The surface this nanobody covered was mostly helical, with adjoining loops that offered a mix of charged, polar and greasy side chains. It belongs to a nuclear transport factor 2 family protein from Actinomycetes. Every structure and outcome here is a computer prediction, not a laboratory measurement.

The target sequence: MDKIDILWAIEQIKQLKARYFRFTDTRQTADFLSCFSEDLVWIWYAADNETVLKTINGPGEFGDWLDSIGPSRMAGFSCHMGHTPEIEIVEEDFARGIWPIEDYVYNPGDKHFKGYGHYFEEYRRTNAGEWKISRCELKRLHVDILGAEGEQVAR

The starting nanobody: QVKLEESGGGLVQAGGSLRLSCAASGRTDSIDTMGWFRQTPGKERELVAAISMKSGSTHYADSVKGRFTISRDNAKSTVYLQMNSLKPEDTAVYYCAAELGGYYILYWGPGTQVTVSS

Backbone model:
Amino acid sequence: MDKIDILWAIEQIKQLKARYFRFTDTRQTADFLSCFSEDLVWIWYAADNETVLKTINGPGEFGDWLDSIGPSRMAGFSCHMGHTPEIEIVEEDFARGIWPIEDYVYNPGDKHFKGYGHYFEEYRRTNAGEWKISRCELKRLHVDILGAEGEQVAR
Amino acid sequence: QVKLEESGGGLVQAGGSLRLSCAASGRTDSIDTMGWFRQTPGKERELVAAISMKSGSTHYADSVKGRFTISRDNAKSTVYLQMNSLKPEDTAVYYCAAELGGYYILYWGPGTQVTVSS
């Protein structure tokens, strides 16, 4: 690949992840799921960043899980802010990315936290030329557990 | 752009039952979730039950599980809260809420009083 093709692929992946953030935070579930390849592996770790609590295989499983937790999130909100990434185009149809992430999650009956860490991701380009997220892991550096009024109550 | 209209509140003896209804009008095709909150004087509103208008998935507060049932009628854009085995601590103003997709636009009904006498 020449440098123009590499730069274009990097820009497309940046815009893909920007859509991921917007769709998850606005709960546009169908559009959010369209960000993923059919062979997606999405991994949820415990606080030790090693013990796997949940693995989601494919956008269908992700949609089912999001639907099951949707009502518990009523009157809440989230904001996921990705920062300048490191993106490597490994092959014409395969890339890796590392994203600093800062997020805020408030669900009145469930979670209230502010978190910091990195997404570690892989991307595949479809035959139609679209990049999709094929693997996503979030590793935490720190999480502030917040009380009902936003006060820090644990770390 | 969404208006909510509650009915079914009132006075009931402990152990009794009530059924609340909430009809939505306006941009009802944009509603993702409807639910019921309750508030006692001096306290914040608490989520009682919620239902996805798209899938029918539900959530209940621990204090009402097994006693309350939320249901929907999508053709009428209406949700119901069946409240059984009522206790004096269930006494509150009950508010219907509707949440639209996108930027978490939340609409509230005017509230209906539920009073459970011992």
């Amino acid at each position: 690949m020449d440098k123009i093709d590499i730069l274009w692929a990097i820009e497309q992946i940046k815009q893909l992840k920007a859509r991921y953030f917007r769709f998850t935070d606005t709960r546009q579930t169908a559009d959010f799921l369209s960000c993923f390849s059919e062979d997606l592996v999405w991994i949820w770790y415990a606080a030790d960043n090693e013990t796997v609590l949940k693995t989601i295989n494919g956008p269908g499983e992700f949609g089912d899980w999001l639907d099951s937790i949707g009502p518990s999130r009523m009157a809440g909100f989230s904001c996921h802010m990705g920062h300048t990434p490191e993106i490597e185009i490994v092959e014409e149809d395969f890339a890796r990315g590392i994203w600093p992430i800062e997020d805020y999650v408030y669900n009145p009956g469930d979670k209230h936290f502010k978190g910091y860490g990195h997404y570690f991701e892989e991307y595949r380009r479809t035959n139609a030329g679209e990049w999709k997220i094929s693997r996503c892991e979030l590793k935490r550096l720190h999480v502030d557990i917040l009380g009902a009024e936003g006060e820090q109550v644990a770390r | 752009q969404v208006k909510l209209e509650e009915s079914g509140g009132g006075l009931v003896q402990a152990g009794g039952s009530l059924r609340l209804s909430c009809a939505a009008s306006g941009r009802t095709d944009s509603i993702d979730t409807m639910g019921w909150f309750r508030q006692t004087p001096g306290k914040e509103r608490e989520l009682v039950a919620a239902i996805s208008m798209k899938s029918g998935s539900t959530h209940y507060a621990d204090s009402v599980k097994g006693r309350f049932t939320i249901s929907r009628d999508n053709a009428k854009s209406t949700v119901y809260l069946q409240m059984n085995s009522l206790k004096p601590e269930d006494t509150a103003v009950y508010y219907c809420a509707a949440e639209l997709g996108g930027y978490y636009i939340l609409y509230w009904g005017p509230g209906t009083q539920v009073t459970v006498s011992s």

Residues are numbered sequentially along each chain, not by an antibody scheme. At the start, the binder's CDR2 lay against target D67, P71 and S72, and its CDR3 reached T26 and R27. Binder T33, F37 and A50 gathered around target M74. Each step was compared with the parent sequence, the best design up to that point.

The first step, G35S in CDR1, was predicted to weaken binding sharply. The glycine had only grazed target M74, and with serine the binder had no reliable placement. There may be no room for even a small side chain here.

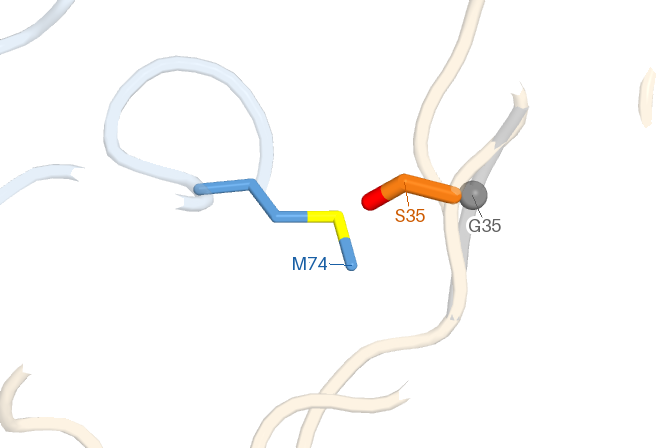
G35S near target M74, overlaid on the parent's pose, with the old side chain gray, the new one orange and target residues blue. Each close-up shows one of several predicted models, with close polar atoms joined by dashes; the text goes by what most predictions agree on, which may be fewer bonds.

H59S, in CDR2, underperformed in silico. Serine still touched target P71 and S72, as histidine had, but probably covered them less fully than the flat ring did.

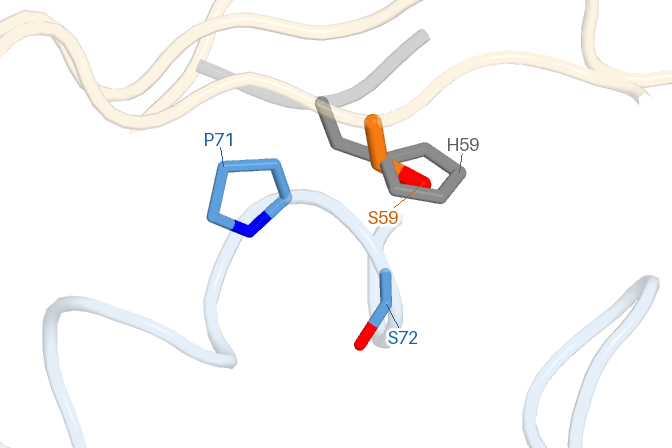
H59S beside target P71 and S72.

Pairing A97M with G101W in CDR3 greatly weakened predicted binding. A97 had lain at the edge of target M74, and G101 at the edge of T26. The variant had no dependable pose, perhaps because one or both larger side chains crowded the site.

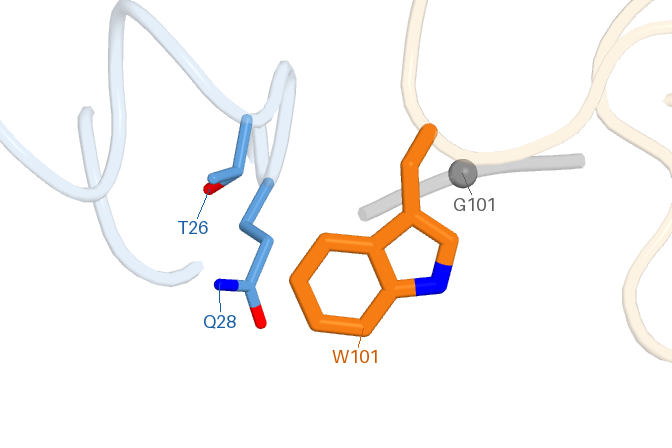
G101W overlaid on the parent's pose, near target T26 and Q28.

S57G with G101L also underperformed badly in silico. The step removed a hydroxyl that had hydrogen-bonded to target D67 and put bulk near T26. Either could explain why no clear binding arrangement emerged.

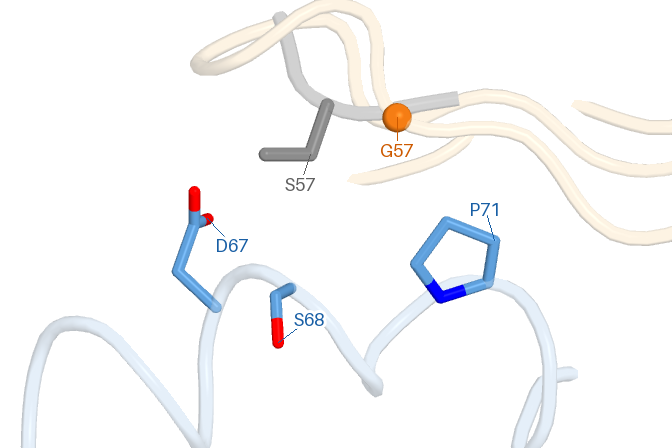
S57G with target D67, S68 and P71.

S52E alone was predicted to weaken binding severely. This CDR2 serine had lightly touched target D67 and P71, and the glutamate variant found no convincing fit. A longer, negative side chain next to an aspartate plausibly brought both crowding and repulsion.

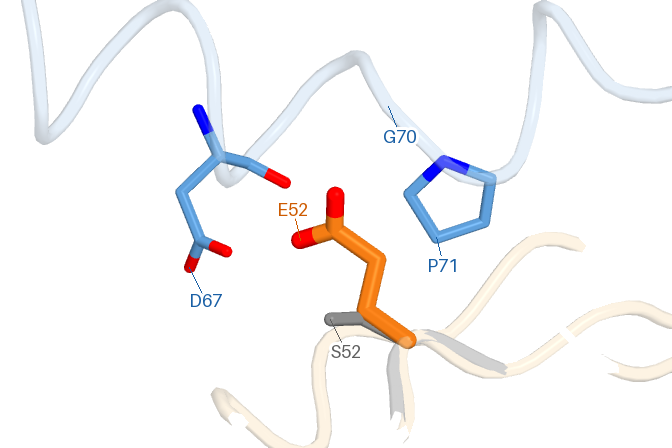
S52E overlaid on the parent's pose, near target D67, G70 and P71.

S52D with L106I fell far below the parent sequence in silico, again without a trustworthy pose. Repulsion from target D67 would fit both acids tried at 52, though the change at CDR3 position 106, where leucine had rested on target A75, may have contributed.

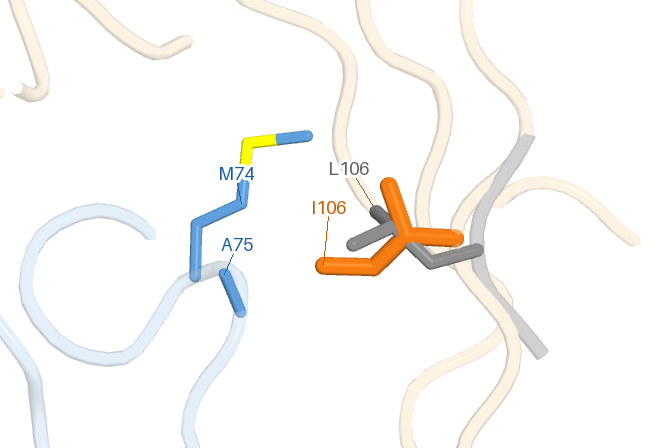
L106I overlaid on the parent's pose, beside target M74 and A75.

The combination of G35R, Y103F, Y104I and L106M was expected to weaken binding greatly. In CDR3, Y103 had leaned on target T26 and L106 on A75, while Y104 had touched F77 and hydrogen-bonded to the D25 backbone. The variant could not be placed with confidence. Arginine at 35 was a natural suspect, since even serine had fared poorly there.

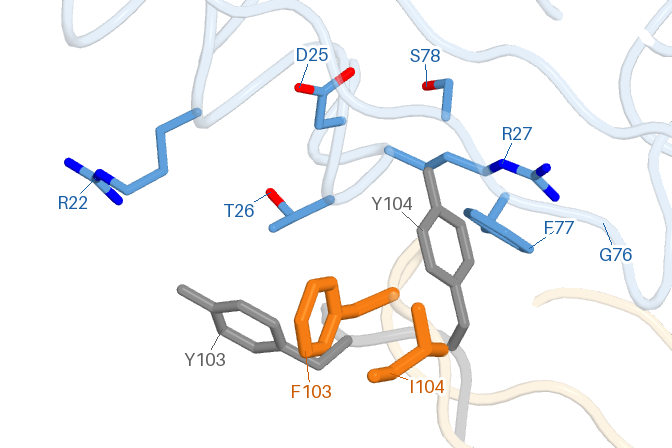
Y104I and Y103F overlaid on the parent's pose, near target D25, T26, R27 and F77.

S52D, S57D, Y104F and L106F together underperformed by a wide margin in silico, leaving the pose unresolved. Both new aspartates replaced serines near target D67, which suggested repulsion. The step also removed the Y104 hydroxyl and enlarged the residue against target A75, so the cause remained uncertain.

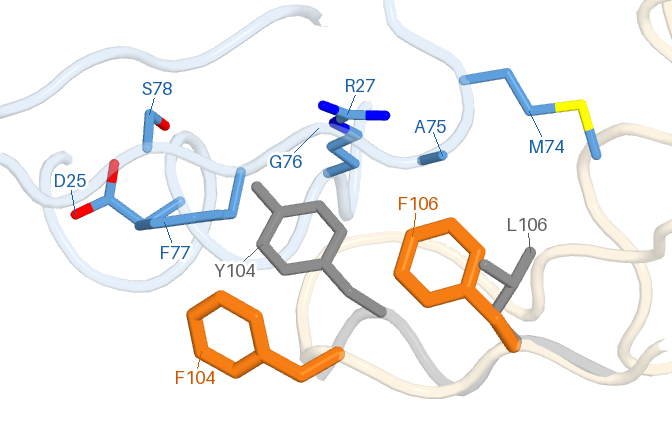
Y104F and L106F overlaid on the parent's pose, near target D25, M74, A75 and F77.

Y104D was predicted to strengthen binding and became part of the parent sequence. The tyrosine's contacts with target D25 and F77 disappeared, and the aspartate made no lasting ones of its own. The contacts did not explain the gain, though they suggested the tyrosine's were dispensable.

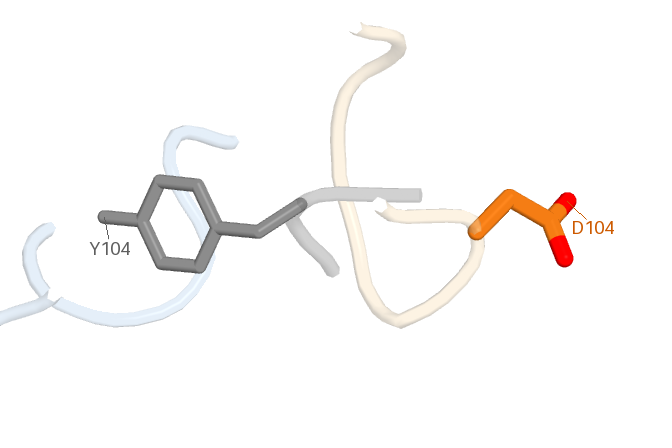
Y104D, with the old binder overlaid on the new pose and no target residue close enough to draw.

D32F in CDR1 with K54R in CDR2 sharply weakened predicted binding. D32 had made no consistent contact, and K54 had only brushed target D67. The variant lacked a credible pose, for reasons those sparse contacts did not reveal.

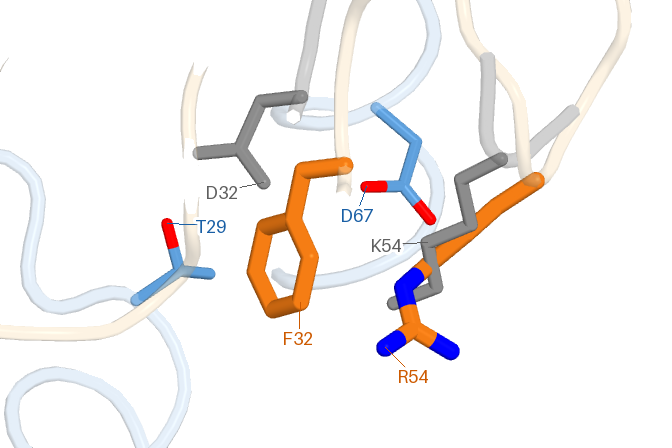
K54R and D32F with target T29 and D67.

The step combining T33D, S55V, E99T and L106Y underperformed heavily in silico. The binder shifted, and position 33 moved from target M74 to G70 and P71. V55 touched target D67 and S68 but lacked serine's hydrogen bond to D67, and S52 lost the one it had by then formed. T99 stayed on target M74 but gave up glutamate's salt bridge to R27 and its bond to the A75 backbone. Y106 lay against M74 and bonded to its backbone, which apparently could not offset the polar losses.

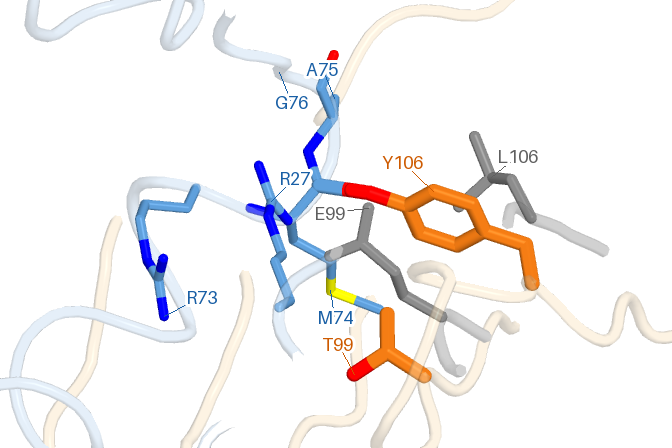
E99T and L106Y with target R27, M74 and A75.

T33A, S55G, E99L and Y103G together were predicted to weaken binding greatly. The smaller residues at 33, 55 and 103 barely reached their target partners M74, D67 and T26. L99 touched M74 but lost glutamate's polar links, while binder F37 and A50 came away from M74. New contacts formed, including a salt bridge from binder D104 to target R27 and a bond from S57 to the S68 backbone, but the thinner cover over M74 may have mattered more.

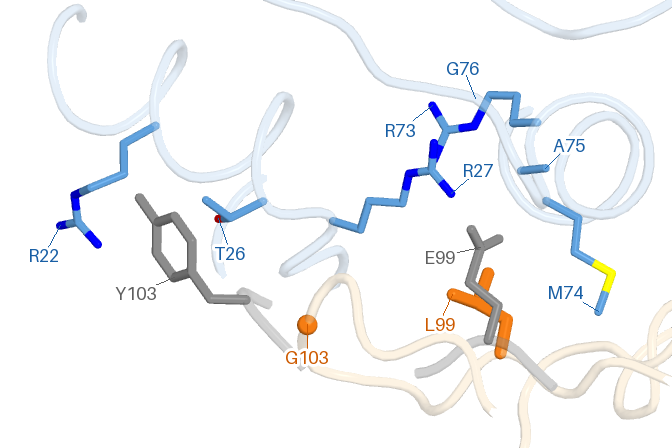
E99L and Y103G with target T26, R27, M74 and A75.

D32Y with K54R left predicted binding essentially unchanged, and the parent sequence stayed. Tyrosine found no steady partner, arginine skimmed target D67 as lysine had, and binder S52 lost its contact with P71. Arginine at 54 therefore seemed tolerable.

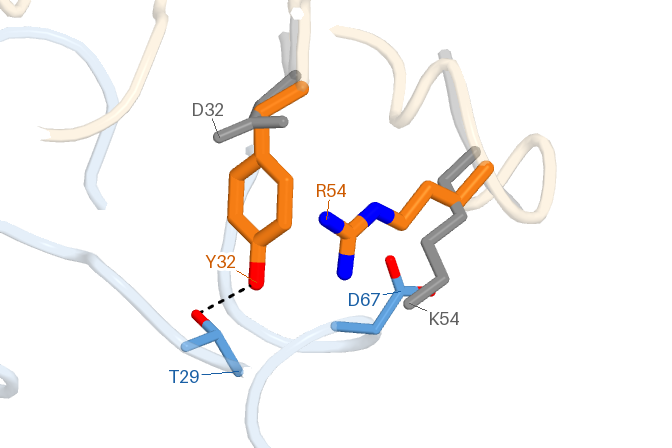
D32Y and K54R with target T29 and D67.

K54R with I105T outperformed the parent sequence in silico, and both changes were carried forward. Position 54 still only grazed target D67, and CDR3 position 105 made no regular contact before or after. The contacts offered no explanation, and neither change was tested alone.

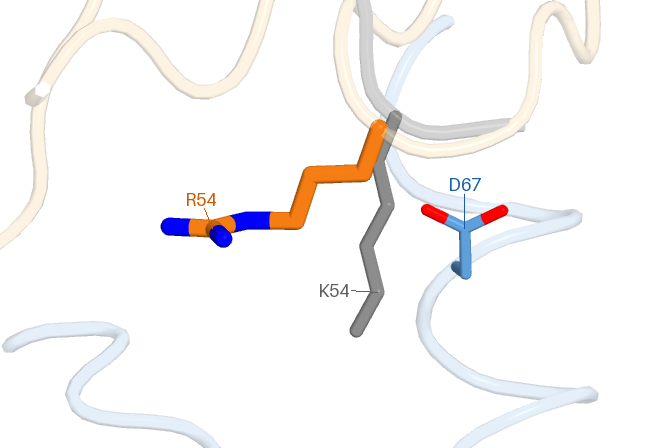
K54R beside target D67.

D32F, S55G, L100G and L106H together were predicted to strengthen binding, and all were kept. The binder shifted, and position 32, which had merely brushed target R27, now set a phenyl ring against T29, A30, G63 and D67. G55 bonded to D67 through its backbone, and G100 came lightly against target T26 to Q28, where leucine had made no steady contact. H106 traded target A75 for M74, touching it and bonding to its backbone.

In this pose, binder T33 gained target G70 and P71, and L47 gained M74. Binder E99 let go of M74 and A75, and G102 lost its backbone bond to T26. The ring's broad contact was a plausible benefit, but no single change could be credited. D32F and S55G had each appeared in much poorer variants, so their value probably depended on the surrounding sequence.

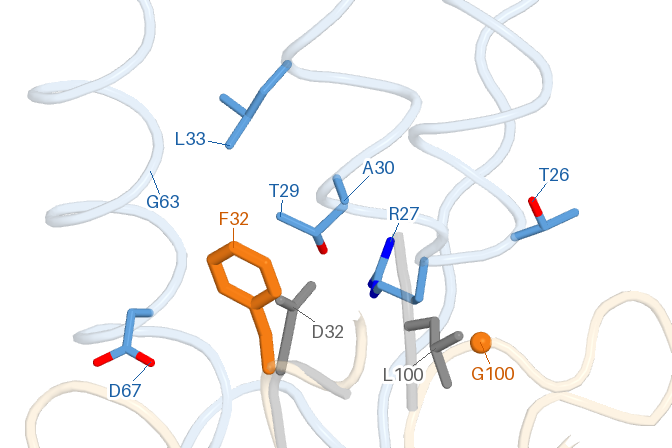
D32F and L100G, with the old binder overlaid on the new pose, near target T26, R27, T29, A30, G63 and D67.

That design was the best overall, far outperforming the start in silico with a confidently predicted interface. It carried D32F, K54R, S55G, L100G, Y104D, I105T and L106H.

Its sequence: QVKLEESGGGLVQAGGSLRLSCAASGRTDSIFTMGWFRQTPGKERELVAAISMRGGSTHYADSVKGRFTISRDNAKSTVYLQMNSLKPEDTAVYYCAAEGGGYDTHYWGPGTQVTVSS

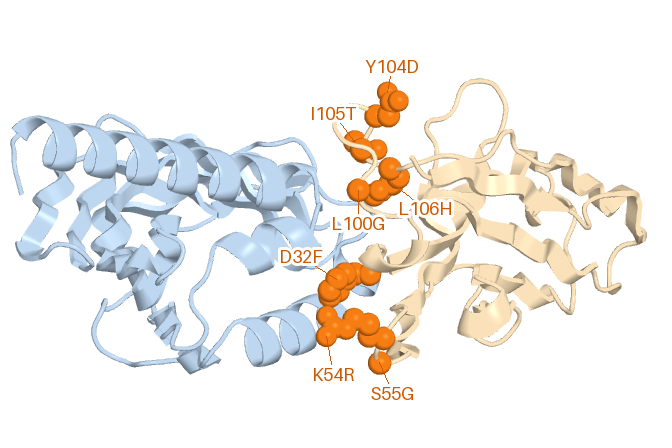
The final complex, with the target pale blue, the binder pale orange and side chains that differ from the start as orange spheres.

For this target, the predictions favored a close, mostly nonpolar cover over M74 and P71, supplied by binder T33, F37, L47 and A50. Histidine was preferred to serine at 59, over target P71 and S72, and the best design also used histidine at 106 to reach the M74 backbone. Target D67 suited neutral hydrogen-bond donors, namely the S52 hydroxyl and the backbone at 54 and 55, while binder S57 bonded to the S68 backbone. In the final pose, phenylalanine at 32 covered target T29, A30 and G63, and glutamate at 99 lay against R27 and bonded to T29. Aspartate was favored over tyrosine at 104, even without a direct contact.

The predictions argued against any side chain at 35 and against acids at 52, beside target D67. Bulk at 101 and replacement of E99 also looked risky, though both were tested only alongside other changes.